The starting design is a 64-residue helical minibinder that lies against a pyridoxamine 5'-phosphate oxidase family protein from Aeromicrobium, mainly through its second and third helices. All structures and binding outcomes here are computed, and none has been checked by experiment.

Target sequence: MSQTGPTVLDHDEALALLGAGVVGRIAFVDHDGTLQLVPVNYRELDGDVFWLTAAGGILARSADADQVAFQVDHHDDTFQSGWSILLRGRAEVVHDEGLAATLADRGLRPWAPGERTTLVRLRAAAMTGRRVRLAPA

Starting binder sequence: SLSKEEQKALAIFKKDEKFADLLREAGREEGASEEEIEAYIEDQFEYLLKKNPEVRKKYLKLAS

Binder L23, A26, E30, A32, I37 and Y40 gather around target W111. Helix 2 also crosses target V23, V38 and P39, while helix 3 hydrogen-bonds to target N41, R43 and the loop from R106 to R109. Each design below edits the reference, meaning the best binder so far, initially the starting design.

The first design changes L to Y at position 23 and K to W at position 58. L23 rests against target V23 and W111, while K58 grazes target D76, T78 and F79. With these edits, the binder is predicted to hold the target far less firmly. No reliable placement emerges. Tyrosine may be too large for its site, but the tryptophan could also be responsible.

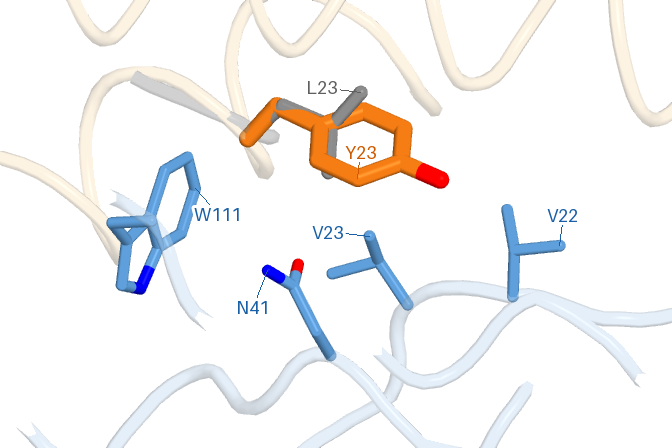
L to Y at position 23 near target V23 and W111, with the old side chain gray, the new one orange and target residues blue. Throughout, dashed lines are the polar contacts of just the one model drawn; only those that persist from model to model count as bonds in the text.

A to D at position 26 replaces a methyl group lying against target P39 and W111. The predicted affinity comes out far behind the reference. The complex cannot be modeled with any certainty, plausibly because a carboxylate is costly to bury between nonpolar rings.

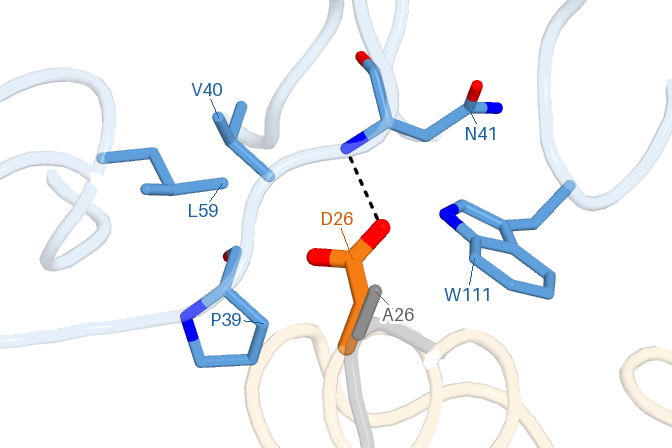
A to D at position 26, with target P39, N41 and W111.

D to E at position 43 accompanies E to Y at position 54. D43 only brushes target R109, as E54 does target L17 and W83. This variant should bind more tightly, and it becomes the reference. The longer E43 reaches a salt bridge with target R109, and Y54 settles against target L17 and H74. Either could account for the gain.

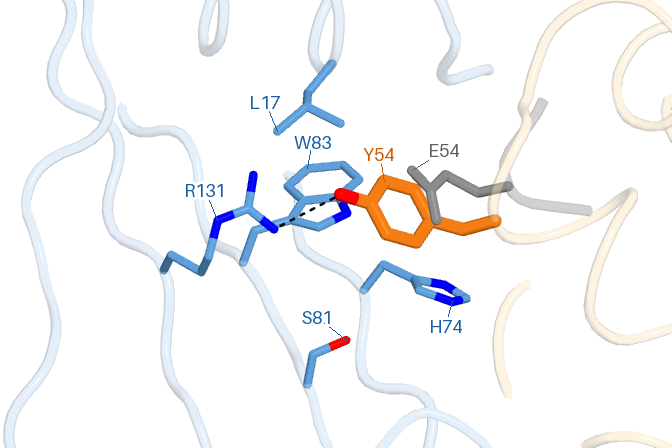
E to Y at position 54, with target L17, H74 and W83.

Y to I at position 47 removes a ring that leans on target V22 and R43. The modeled complex suggests much tighter binding, and the edit is carried forward. I47 meets target G107 and R109, while binder F19 gains contact with target V22, and binder L23 with target W111. A compact, branched side chain probably lets the helices seat better.

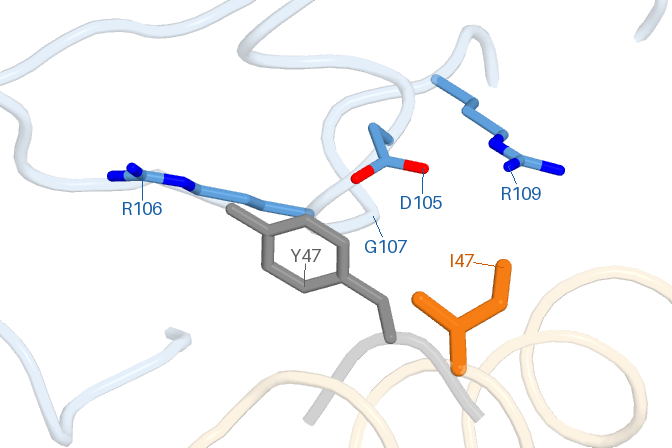
Y to I at position 47, with the old binder overlaid on the new pose beside target G107 and R109.

Next come Y to W at position 40 and K to E at position 51. Y40 lies along target R109 to W111 and hydrogen-bonds to target N41 and the G107 and R109 backbone. K51 forms a salt bridge with target D105. The binder is now predicted to grip far less firmly. W40 bonds to the target's R109 and P110 backbone but not to N41 or G107, and E51 touches target R106 without the bridge. Both losses may contribute.

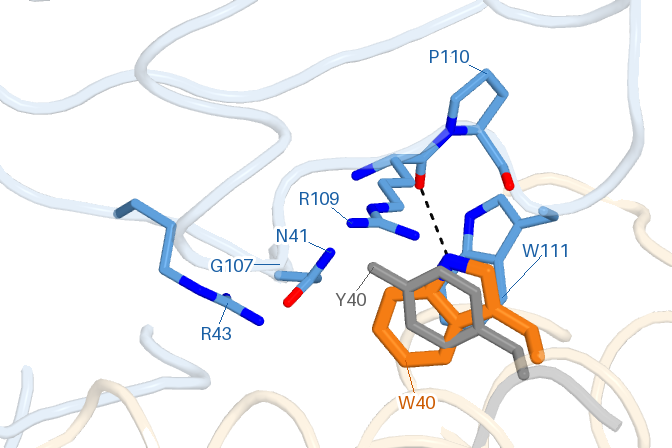
Y to W at position 40, with target N41, G107, R109 and W111.

E to Q at position 29 neutralizes a side chain lying over target V38 and P39. Computed affinity falls far behind the reference. Q29 shifts to target P39 and I58, and binder Y40 loses its bond to target G107. E29 had no salt bridge, so the contacts do not readily explain so large a drop.

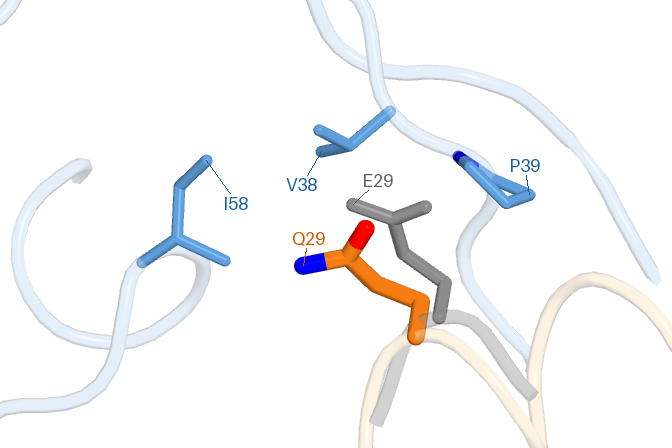
E to Q at position 29, with target V38, P39 and I58.

Another design combines E to Y at position 36 with K to E at position 51. E36 touches target A112 near the like-charged E115, and K51 pairs with target D105. The variant should bind far less tightly. Y36 hydrogen-bonds to target R109 and P110, but E51 finds no lasting partner. Both designs with E51 fare badly, which points to the charge reversal without isolating it.

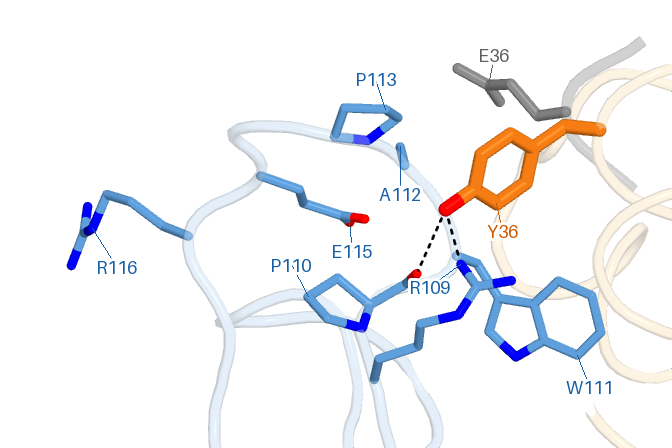
E to Y at position 36, with target R109, P110, W111 and E115.

A to E at position 26 is paired with I to W at position 47. A26 now nestles against target V23 and W111, and I47 against target G107 and R109. The model suggests greatly loosened binding. E26 pushes in among target P39, N41, L59 and W111, and W47 lies on target D105 and G107. Burying an acid at 26 and restoring bulk at 47 are both plausible costs.

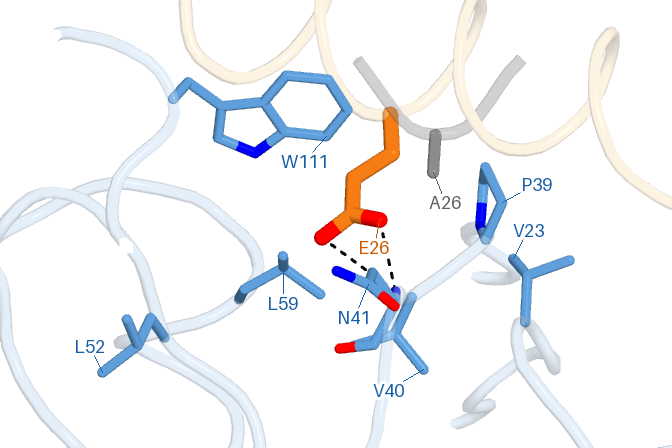
A to E at position 26, with target P39, N41, L59 and W111.

The edits Y to F at position 40, E to K at position 43 and Y to P at position 54 come together. Y40 bonds to target N41 and the loop backbone, E43 pairs with target R109, and Y54 touches target A20 and bonds to H74. The predicted hold is less firm. F40 stays against the loop without its hydrogen bonds, K43 has no stable partner, and P54 sits by target G19 and A20. The lost polar contacts may matter, as may proline's strain on a helix.

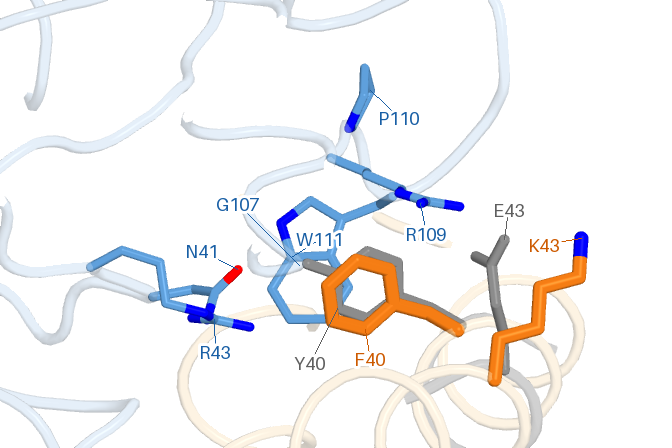
Y to F at position 40 and E to K at position 43, with target N41, R109 and W111.

One design carries E to R at position 29, E to A at position 30 and L to G at position 48. E29 covers target V38 and P39, and L48 touches target V22. E30 lies against target L59 and W111 and bonds to T53 and R116. Predicted affinity comes out behind the reference. R29 retains only target P39, A30 scarcely reaches target W111, and G48 makes no sustained contact. Thinner packing is a likely cause.

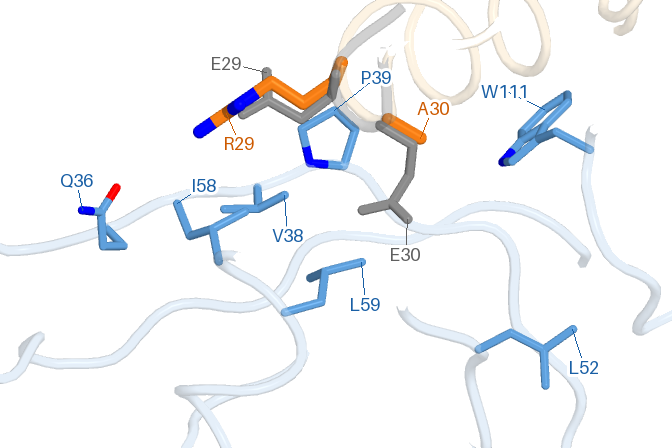
E to R at position 29 and E to A at position 30, with target V38, P39, L59 and W111.

L to I at position 22 joins E to M at position 30. L22 rests on target V23, and E30 spans target T53, L59 and W111. This variant should bind less tightly. I22 still meets target V23, but M30 turns toward target P39, perhaps leaving W111 less well enclosed.

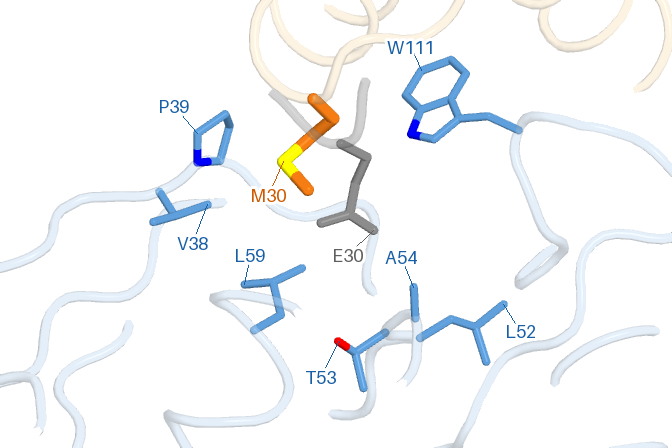
E to M at position 30, with target P39, T53, L59 and W111.

E to S at position 25 shortens a side chain that touches target P39. The modeled complex suggests essentially unchanged binding, so the reference stays. S25 hardly reaches the target proline, implying that this contact contributes little.

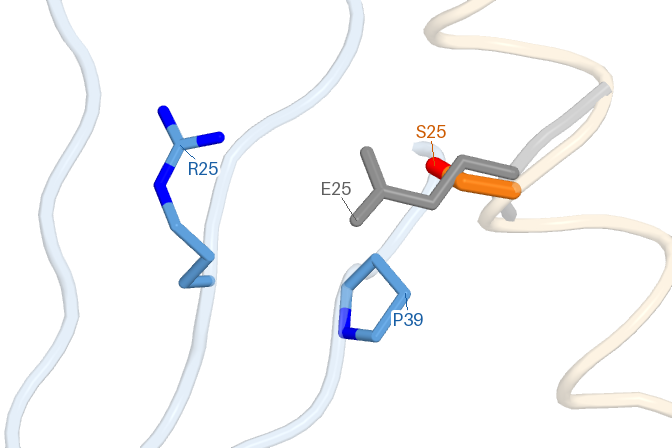
E to S at position 25, with target R25 and P39.

L to F at position 22 puts a ring where leucine meets target V23. The binder is expected to hold less firmly. F22 keeps that contact, but binder A26 loses its own with target V23, so the rigid ring may nudge helix 2 out of place.

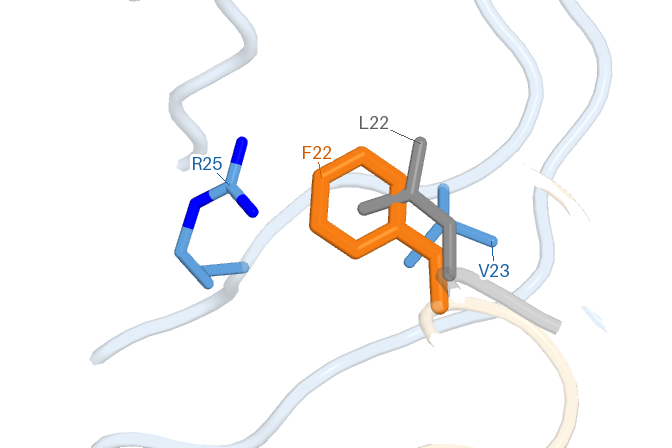
L to F at position 22, with target V23 and R25.

L to H at position 48 replaces a nonpolar contact with target V22. Predicted affinity comes out about even, and the reference is retained. H48 only skims target V22 and R43, suggesting that leucine is not essential here.

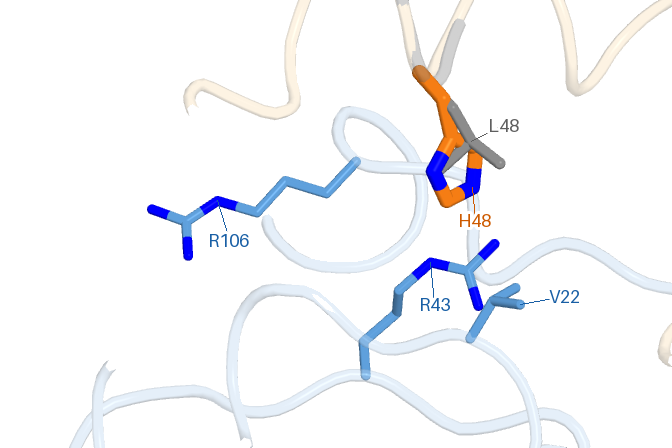
L to H at position 48, with target V22, R43 and R106.

L to V at position 22 and E to D at position 36 shorten the side chains touching target V23 and A112, respectively. The variant should bind less tightly. Both contacts survive, although binder E30 loses its bonds to target T53 and R116, and binder Y54 its bond to target H74. These indirect shifts give no clear cause.

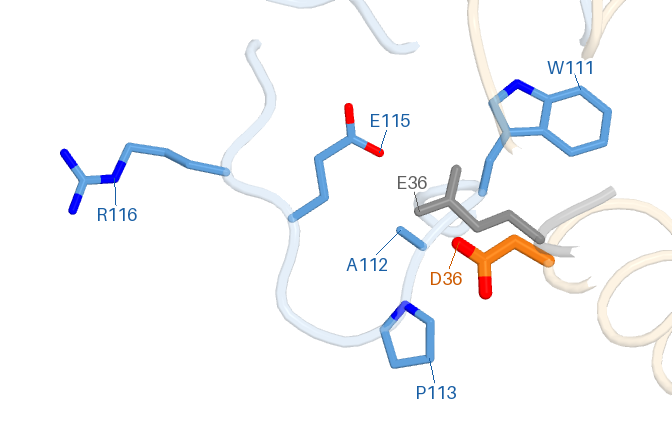
E to D at position 36, with target W111, A112 and E115.

A to L at position 32 is combined with I to M at position 37. A32 sits against target W111, which I37 touches only lightly. The prediction points to much looser binding. No dependable pose is found, and crowding beside the target tryptophan by either residue is a possible reason.

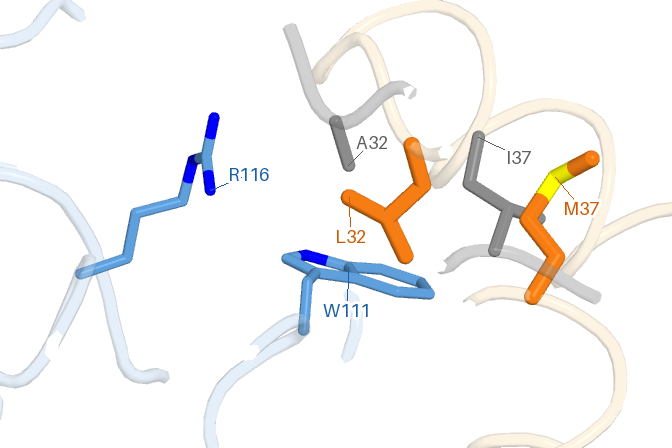
A to L at position 32 and I to M at position 37, with the variant overlaid on the earlier pose near target W111 and R116.

A further design has E to A at position 25, E to V at position 36 and Y to D at position 54. The original residues contact target P39, target A112, and target A20 and H74, respectively. The binder is predicted to hold less firmly. V36 adds contact with target W111, while A25 and D54 lose touch with the target. Since position 25 tolerates serine, losing the tyrosine is a likelier cause, though it is not isolated.

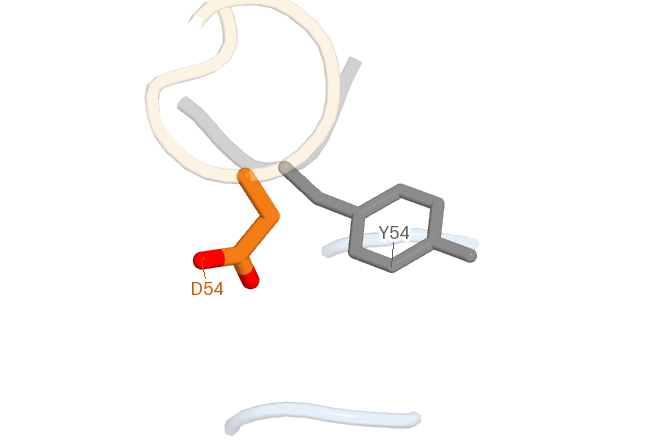
Y to D at position 54, with the old binder overlaid on the new pose and no target residue near enough to draw.

L to K at position 22 comes with E to I at position 43 and L to Q at position 48. L22 rests on target V23, E43 pairs with target R109, and L48 touches target V22. Predicted affinity comes out ahead, and all three edits are kept. K22 and Q48 preserve the nonpolar contacts and add hydrogen bonds to the backbone of target D73 and R106, respectively. These may outweigh the salt bridge given up by I43, although no edit can be credited alone.

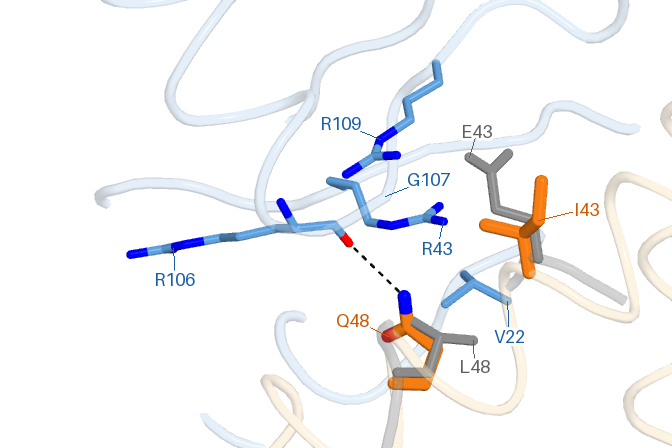
L to Q at position 48 and E to I at position 43, with target V22, R106 and R109.

This design is the best overall and is predicted to bind far more tightly than the start, with a confidently modeled interface. It differs by K22, I43, I47, Q48 and Y54.

Final binder sequence: SLSKEEQKALAIFKKDEKFADKLREAGREEGASEEEIEAYIEIQFEIQLKKNPYVRKKYLKLAS

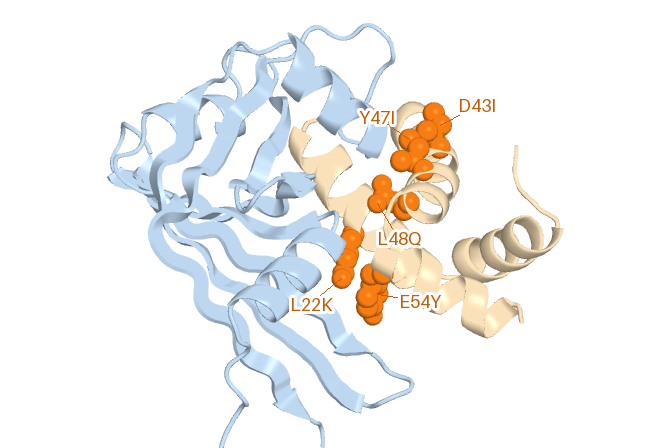
The final complex, with the target pale blue, the binder pale orange and side chains that differ from the start as orange spheres.

The predictions favor a binder that encloses target W111 and V23 with small or aliphatic side chains, as L23, A26, A32 and I37 do. Beside the target loop from G107 to W111, they favor tyrosine at position 40, supplying both a ring and hydrogen bonds, and compact isoleucine at 47, the clearest single gain. Glutamate is preferred at 29 and 30, lysine at 51 opposite target D105, and tyrosine at 54 near target A20. At 22 and 48, the best design uses flexible side chains that cover a target valine and end in a hydrogen-bond donor. Position 25 tolerates a small residue, and the salt bridge from 43 appears dispensable.

The predictions disfavor an acid at 26, glutamine at 29 and aromatic bulk at 22 or 47. On the weaker evidence of combined edits, they also argue against larger residues at 23 or 32 and a charge reversal at 51.